# Side-chain substitutions in a helical minibinder against amicyanin

The starting design was a 71-residue minibinder of four helices, modelled against a surface of bacterial amicyanin formed mostly by loops. All structures and binding outcomes described here were computed, and none came from an assay.

Target sequence: MVRYSIVLLAALAGAVATPVASRPVAAQAAAAAPMVHISNFTFGPQVLKVKVGQTVTWVNDDDIPHTVVSGTNLFKSKVLDTGDRFSFTFTRAGAYGYFCSLHPHMTGKVLVSA

Starting binder sequence: DEMEEFLRAFAKKIRKKVARQKKLPNLTAASLAYIKKVESMSDEELIEDIKKEYPPEVLERGLKKWLKEKQ

Predicted starting complex, target first:
Amino acid sequence: MVRYSIVLLAALAGAVATPVASRPVAAQAAAAAPMVHISNFTFGPQVLKVKVGQTVTWVNDDDIPHTVVSGTNLFKSKVLDTGDRFSFTFTRAGAYGYFCSLHPHMTGKVLVSA
Amino acid sequence: DEMEEFLRAFAKKIRKKVARQKKLPNLTAASLAYIKKVESMSDEELIEDIKKEYPPEVLERGLKKWLKEKQ
């Protein structure tokens, strides 16, 4: 009785321990899409937290041109005029610093977790 | 000329954005340094800085857009 019940619980504990399925990336993706607004020489939010597989969209709300360039050349936008957008999908966990190449004092970071 | 008029208008935009940036909370040291630099410049100095820092093709595209908006 106890012997096979324990084995079943251990197997289900493995399946239950896959609570990776509970509140997965899909549930978080159903929330508002991650966006960074560029205004007043600032990336807002300056630090954005996302999950692996999520796509981040930058939009230039400034009336001057900006760019989004990663410190490691992983991504590089064209020059974004007012209203232009740039999107990038993060497939690996890590910390991704970026800046505006026209205004290098403007910096931001995307923190990507599994 | 048209480029000079554009650059004066662009400098005004930069000053407006700097003024708005200055009011934001938690400014970085790099942002504060940029604000102070722009505030210390005359219009002529800021225009020369714009010519130095922006690729010519970006300025030419800005000029063309600005001329269309004036029509």

Binder helix 1 supplied most of the interface. Its Phe10 lay against target Ile64 and Pro65, its Ile14, Val18 and Gln21 gathered around target Phe41, and its Lys17 paired with target Asp62 and Asp63. Elsewhere, binder Tyr34 met target Phe41 and His105, binder Tyr54 met target Leu102 and His103, and binder Arg61 reached target Asp81. Each variant was made from, and compared with, the best design up to that point, termed the parent sequence. Substituted residues always belonged to the binder.

## Glu30 and Asn34

Glutamate in place of Ala30, with asparagine in place of Tyr34, sharply reduced predicted target engagement. Both original helix 2 residues had rested against target His105, and the tyrosine also against target Phe41. The variant could not be placed reliably. Polar side chains may have suited these rings poorly, but neither substitution was isolated.

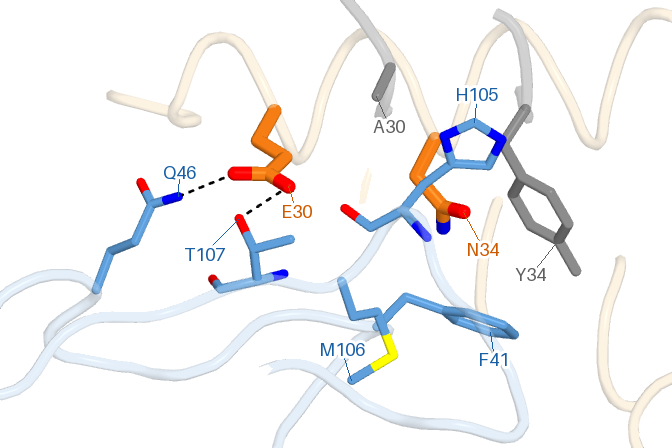
Asparagine in place of Tyr34 and glutamate in place of Ala30, with old side chains gray, new ones orange, and target Phe41, Gln46, His105, Met106 and Thr107 blue. In every panel, a dashed line is a polar contact in that particular model; the discussion ignores those that don't recur across predictions.

## Glu54

With glutamate in place of Tyr54, the design was predicted to be a far inferior binder. This loop tyrosine had covered target Leu102 and His103 and hydrogen-bonded to the histidine. No dependable binding geometry remained, perhaps because a carboxylate could not replace the ring's broad nonpolar face.

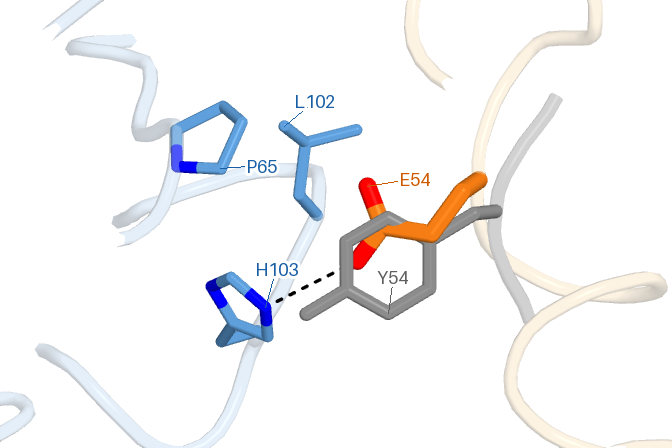
Glutamate in place of Tyr54, with target Pro65, Leu102 and His103.

## Glu9 and Leu21

The variant with glutamate in place of Ala9 and leucine in place of Gln21 was expected to bind about as well as the parent sequence, which was kept. Position 9 made no persistent contact in either form. Leu21 still touched target Phe41 but gave up glutamine's hydrogen bond to its backbone, suggesting that this bond was dispensable. Binder Tyr54 also lost its packing against target His103.

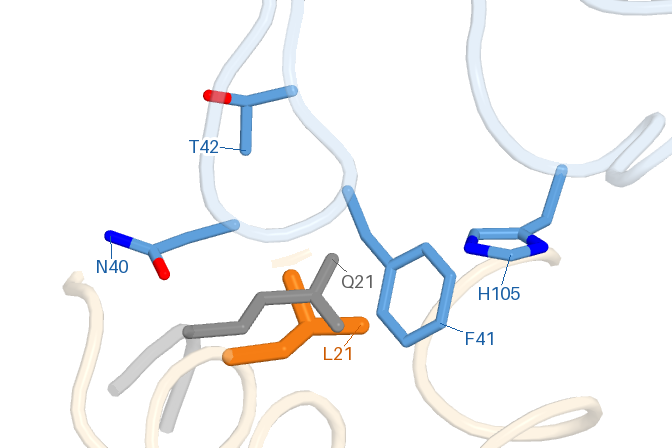
Leucine in place of Gln21, with target Asn40, Phe41, Thr42 and His105.

## Lys30

Lysine in place of Ala30 left predicted engagement comparable and was not adopted. Both residues lay against target His105, and the longer, charged side chain found no additional partner.

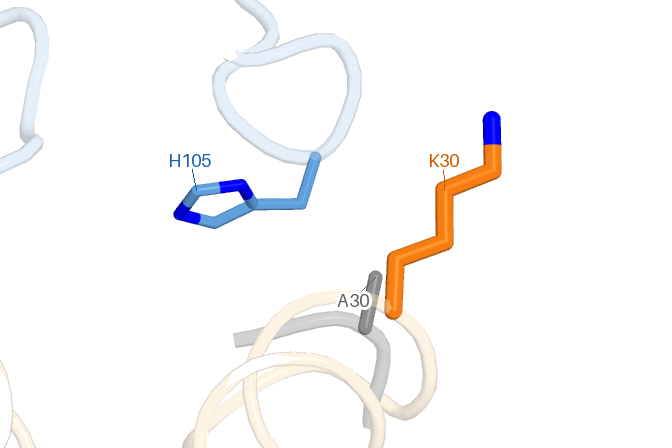
Lysine in place of Ala30, beside target His105.

## Val14 and Ala21

With valine in place of Ile14 and alanine in place of Gln21, the design was modelled as a superior binder and became the parent sequence. Both helix 1 positions lost contact with target Phe41, Val14 instead meeting target Ile64 and Ala21 target Asn40. Smaller side chains may have let the helix settle more comfortably, although their contributions could not be separated.

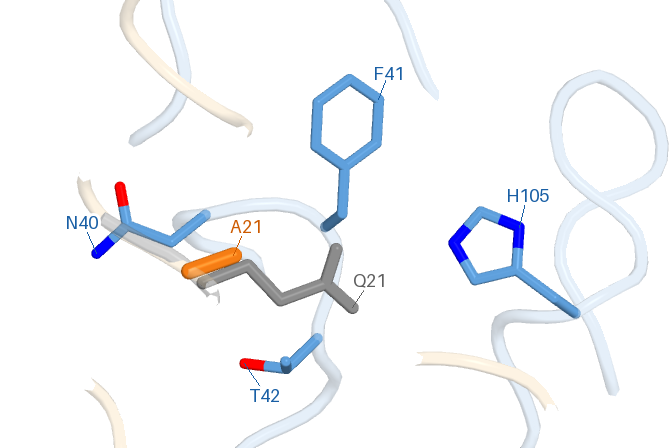
Alanine in place of Gln21, with target Asn40, Phe41, Thr42 and His105.

## Lys8 and Arg53

The variant with lysine in place of Arg8 and arginine in place of Glu53 was predicted to bind more avidly, and both substitutions were carried forward. Position 8 had no lasting target contact before or after. In helix 3, Glu53 had also lacked a partner, whereas Arg53 lay along target Leu102 and hydrogen-bonded to its backbone. Binder Tyr54 additionally reached target Pro65. Arginine, a hydrogen-bond donor unlike glutamate, was the likelier contributor but was not tested alone.

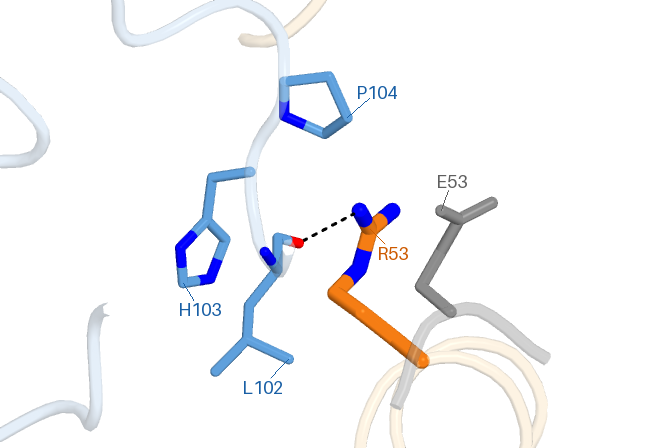
Arginine in place of Glu53, with target Leu102, His103 and Pro104.

## Glu17 and Phe24

Glutamate in place of Lys17, with phenylalanine in place of Leu24, greatly reduced computed engagement. On the target, Lys17 had formed salt bridges with Asp62 and Asp63, hydrogen-bonded to Asn40 and touched Phe41 and Ile64. The loop residue Leu24 had only grazed target Asn40 and Thr42. The variant had no trustworthy placement. Repulsion between glutamate and the aspartates was a plausible cause, though the phenylalanine could have contributed.

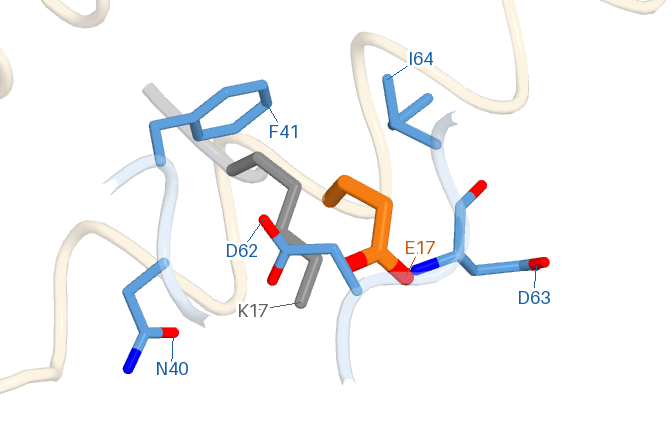
Glutamate in place of Lys17, with target Asn40, Phe41, Asp62, Asp63 and Ile64.

## Ala13 and Tyr61

With alanine in place of Lys13 and tyrosine in place of Arg61, the design was predicted to be a much poorer binder. Lys13 had contacted target Asp63 and Ile64, bonding to the aspartate's backbone, while Arg61 in helix 4 had paired with target Asp81. Their replacements scarcely reached these partners. Binder Lys17 also lost its salt bridge to target Asp63, and binder Val58 its contact with target Pro65. Removing positive charges facing acidic loops probably loosened the wider interface.

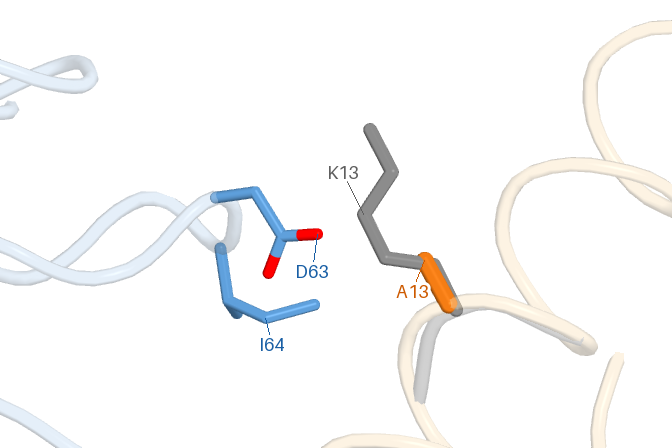
Alanine in place of Lys13, with target Asp63 and Ile64 and the old binder superimposed on the new pose.

## Phe34 and Gln53

The variant with phenylalanine in place of Tyr34 and glutamine in place of Arg53 was expected to bind about as avidly as the parent sequence, which was retained. Phe34 preserved the contacts with target Phe41 and His105, suggesting that the hydroxyl mattered little. Gln53 kept the backbone hydrogen bond to target Leu102 without arginine's packing. Binder Lys13 lost contact with target Ile64 and binder Lys17 its salt bridge to target Asp63, at no evident net cost.

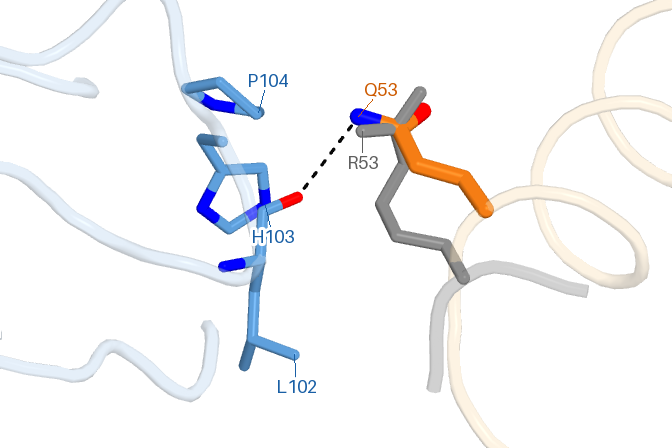
Glutamine in place of Arg53, with target Leu102, His103 and Pro104.

## Ile24

Isoleucine in place of Leu24 gave comparable predicted engagement and was not kept. Either isomer merely brushed target Asn40 and Thr42, so the altered branching presumably had little to act on.

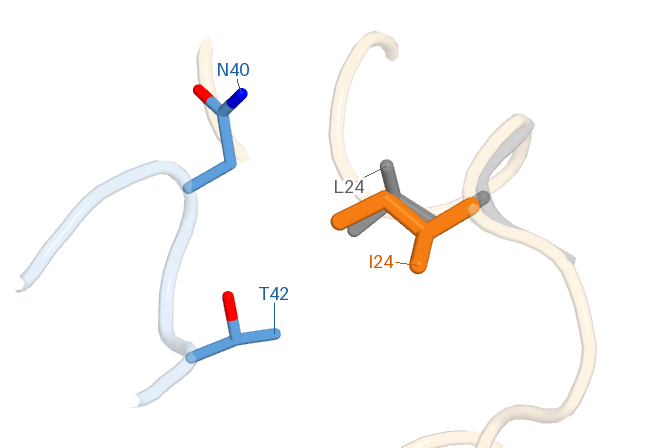
Isoleucine in place of Leu24, with target Asn40 and Thr42.

## Met53

With methionine in place of Arg53, the design was modelled as a markedly inferior binder. Methionine touched target Pro104 but lost both the packing and the backbone hydrogen bond at target Leu102. Arginine and glutamine could each donate that bond, whereas methionine could not, suggesting that a donor mattered more here than nonpolar bulk.

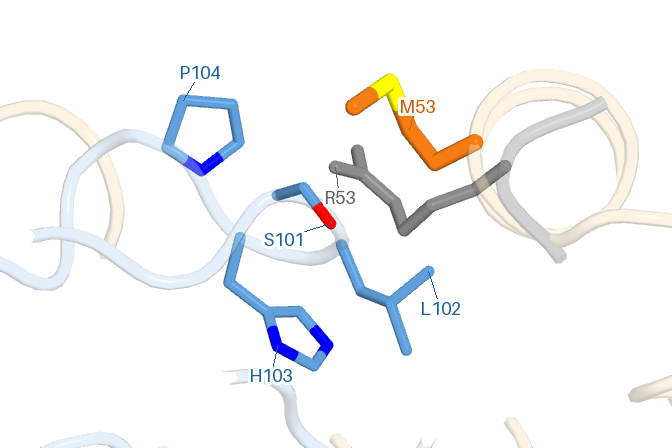
Methionine in place of Arg53, with target Ser101, Leu102, His103 and Pro104.

## Arg13 and Ile34

The variant with arginine in place of Lys13 and isoleucine in place of Tyr34 was predicted to bind far less avidly. Arg13 added a salt bridge to target Asp63 but left target Ile64, while Ile34 kept target Phe41 but lost target His105. Binder Tyr54 also ceased packing against target His103. New contacts from binder Leu24 and Ser31 to target Asn40 and Thr42, respectively, did not compensate. Loss of the aromatic ring would fit the other results at position 34, though it was not isolated.

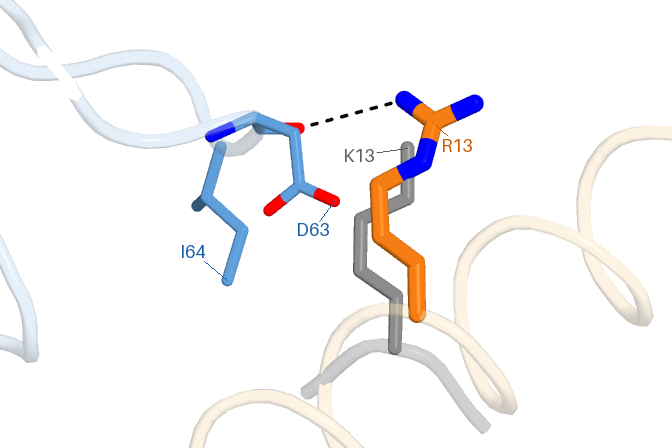
Arginine in place of Lys13, with target Asp63 and Ile64.

## Ala31 and Asp54

Alanine in place of Ser31, with aspartate in place of Tyr54, severely reduced predicted engagement. Ser31 in helix 2 had only skimmed target His105, whereas Tyr54 had spanned target Pro65, Leu102 and His103. As with Glu54, the binder's position became uncertain, again suggesting that an acid could not stand in for this tyrosine.

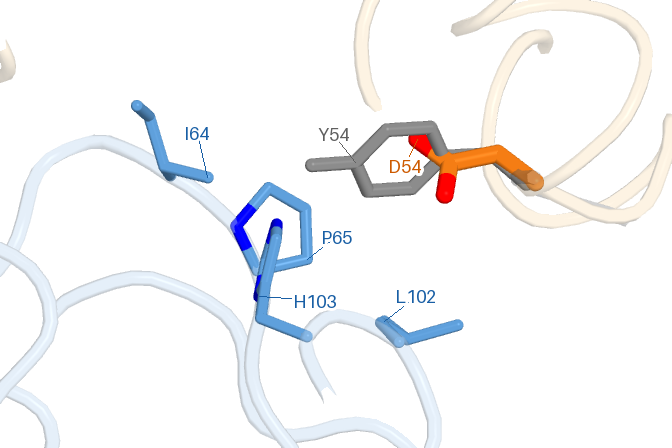
Aspartate in place of Tyr54, with target Ile64, Pro65, Leu102 and His103 and the variant superimposed on the earlier design's pose.

## Tyr10

With tyrosine in place of Phe10, the design was computed to be a far weaker binder. The ring retained target Ile64 but lost target Pro65. Among other shifts, binder Lys13 left target Ile64, and binder Arg53 exchanged its hold on target Leu102 for contact with target Pro104. The added hydroxyl was probably hard to accommodate against this nonpolar patch and disturbed the surrounding fit.

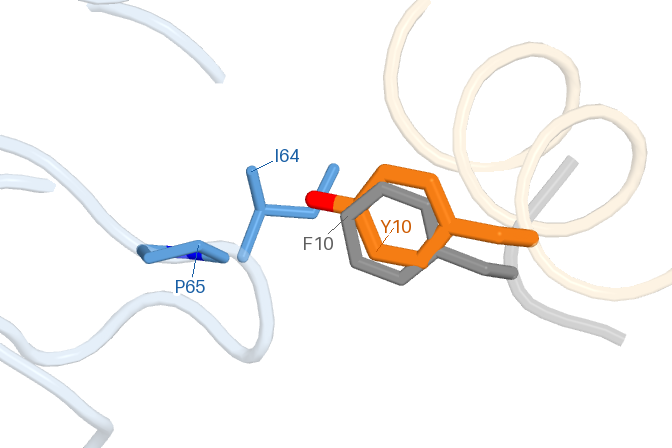
Tyrosine in place of Phe10, with target Ile64 and Pro65.

## Ser10 and Gln61

The variant with serine in place of Phe10 and glutamine in place of Arg61 was expected to bind much less avidly. It lacked both the ring that had covered target Ile64 and Pro65 and the charge that had paired with target Asp81. No reliable complex emerged, and either loss could have been responsible.

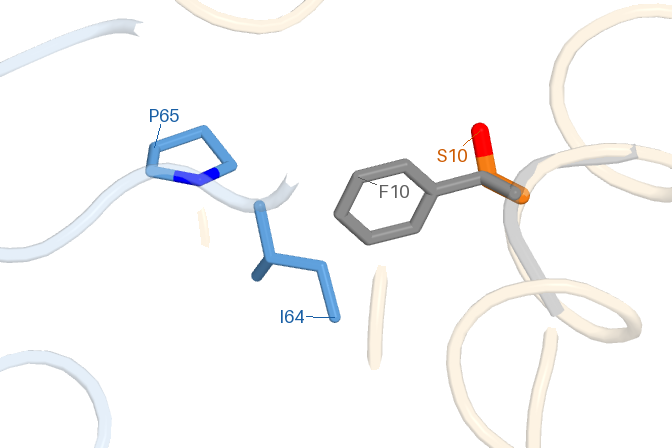
Serine in place of Phe10, with target Ile64 and Pro65.

## Arg17

Arginine in place of Lys17 improved predicted engagement, and this variant became the parent sequence. Arginine preserved lysine's contacts, including the hydrogen bond to target Asn40 and the salt bridges to target Asp62 and Asp63, and added packing against that Asp62. Its broad guanidinium group may have fitted the acidic loop better, even though binder Lys13 lost contact with target Ile64.

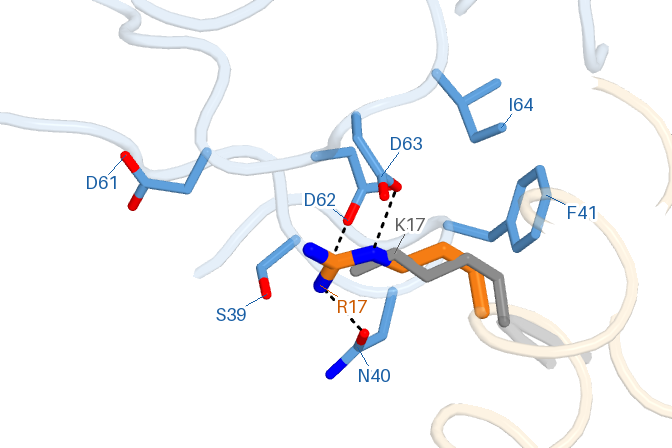
Arginine in place of Lys17, with target Ser39, Asn40, Phe41, Asp61, Asp62, Asp63 and Ile64.

## Ser16 and Ala20

With serine in place of Lys16 and alanine in place of Arg20, the design was predicted to be an equivalent binder and was not carried forward. Ser16 gave up a salt bridge to target Asp63, while Ala20 still touched target Asn40. That bridge may have been redundant because binder Arg17 engaged the same aspartate.

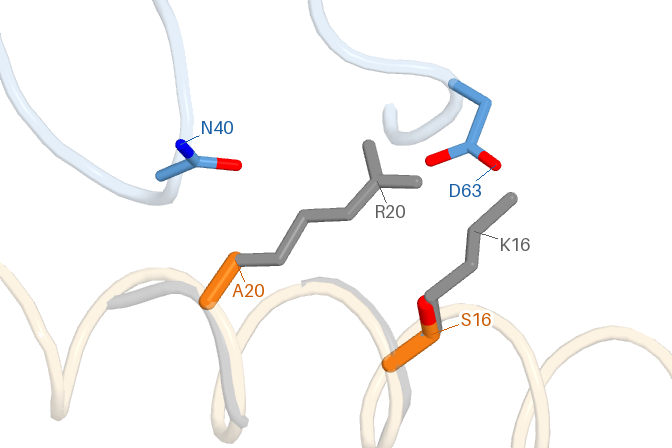
Alanine in place of Arg20 and serine in place of Lys16, with target Asn40 and Asp63.

## Trp30 and Asn61

The variant with tryptophan in place of Ala30 and asparagine in place of Arg61 was expected to bind less avidly. Tryptophan reached target Pro104 as well as His105, but Asn61 lost the salt bridge to target Asp81 and found no stable partner. The lost charge pair may have outweighed the added surface, although the bulky indole could itself have been unfavorable.

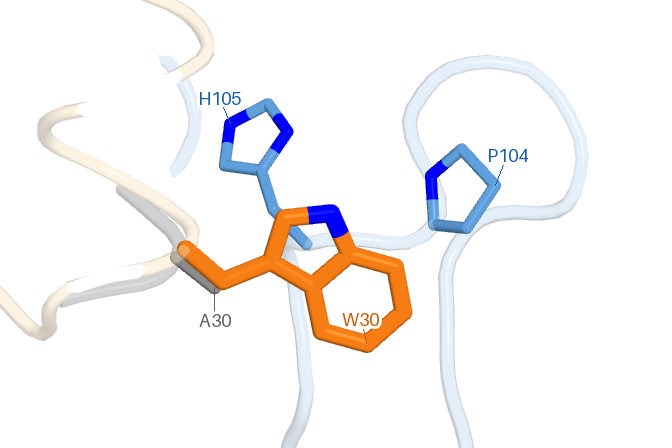
Tryptophan in place of Ala30, with target Pro104 and His105.

## Gly17

Glycine in place of Arg17 greatly reduced modelled engagement. The salt bridges and hydrogen bond at this position vanished, leaving only faint contact with target Asn40 and Phe41, and glycine may also have destabilized helix 1. Binder Lys13 regained target Ile64 and binder Arg20 hydrogen-bonded to target Asn40, without making up the loss.

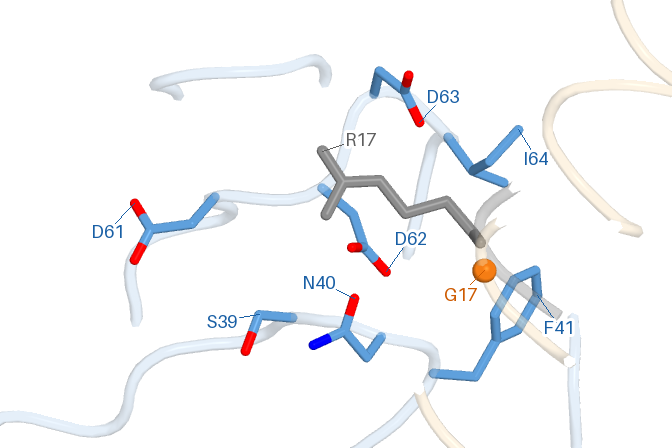
Glycine in place of Arg17, with target Ser39, Asn40, Phe41, Asp61, Asp62, Asp63 and Ile64.

## The final design and the target's preferences

The Arg17 variant, which also carried Lys8, Val14, Ala21 and Arg53, was the best overall. It was predicted to bind far better than the starting design, and its interface was modelled with confidence.

Final binder sequence: DEMEEFLKAFAKKVRKRVARAKKLPNLTAASLAYIKKVESMSDEELIEDIKKRYPPEVLERGLKKWLKEKQ

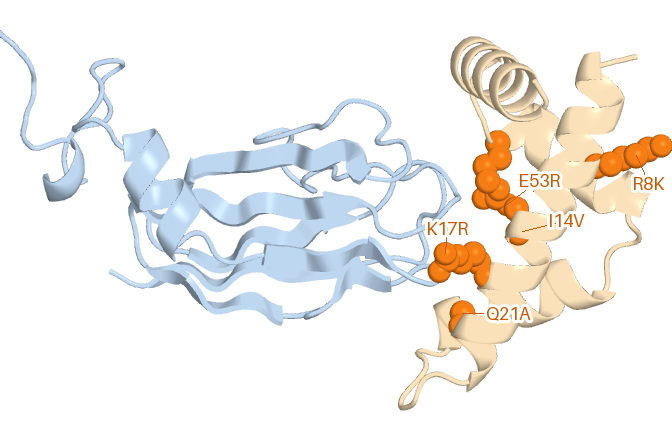
The final complex, with the target pale blue, the binder pale orange and side chains that differ from the start as orange spheres.

The predictions favored positive charge opposite the target's acidic loops, most clearly at binder position 17, where arginine surpassed lysine against target Asp62 and Asp63. Binder Lys13 and Arg61 also appeared worth keeping, although neither was changed alone. Position 53 favored a side chain able to donate a hydrogen bond to the backbone of target Leu102.

Aromatic binder residues appeared to carry the nonpolar interface: Phe10 against target Ile64 and Pro65, Tyr54 against target Pro65, Leu102 and His103, and, less certainly, tyrosine or phenylalanine at position 34 against target Phe41 and His105. The smaller Val14 and Ala21 were favored as a pair, while positions 9, 16, 20 and 24 tolerated some change, and position 30 accepted lysine. The substitutions to avoid, on these predictions, were those that removed the positive charge at position 17, put an acid at 54, added a hydroxyl to the ring at 10 or left 53 without a hydrogen-bond donor.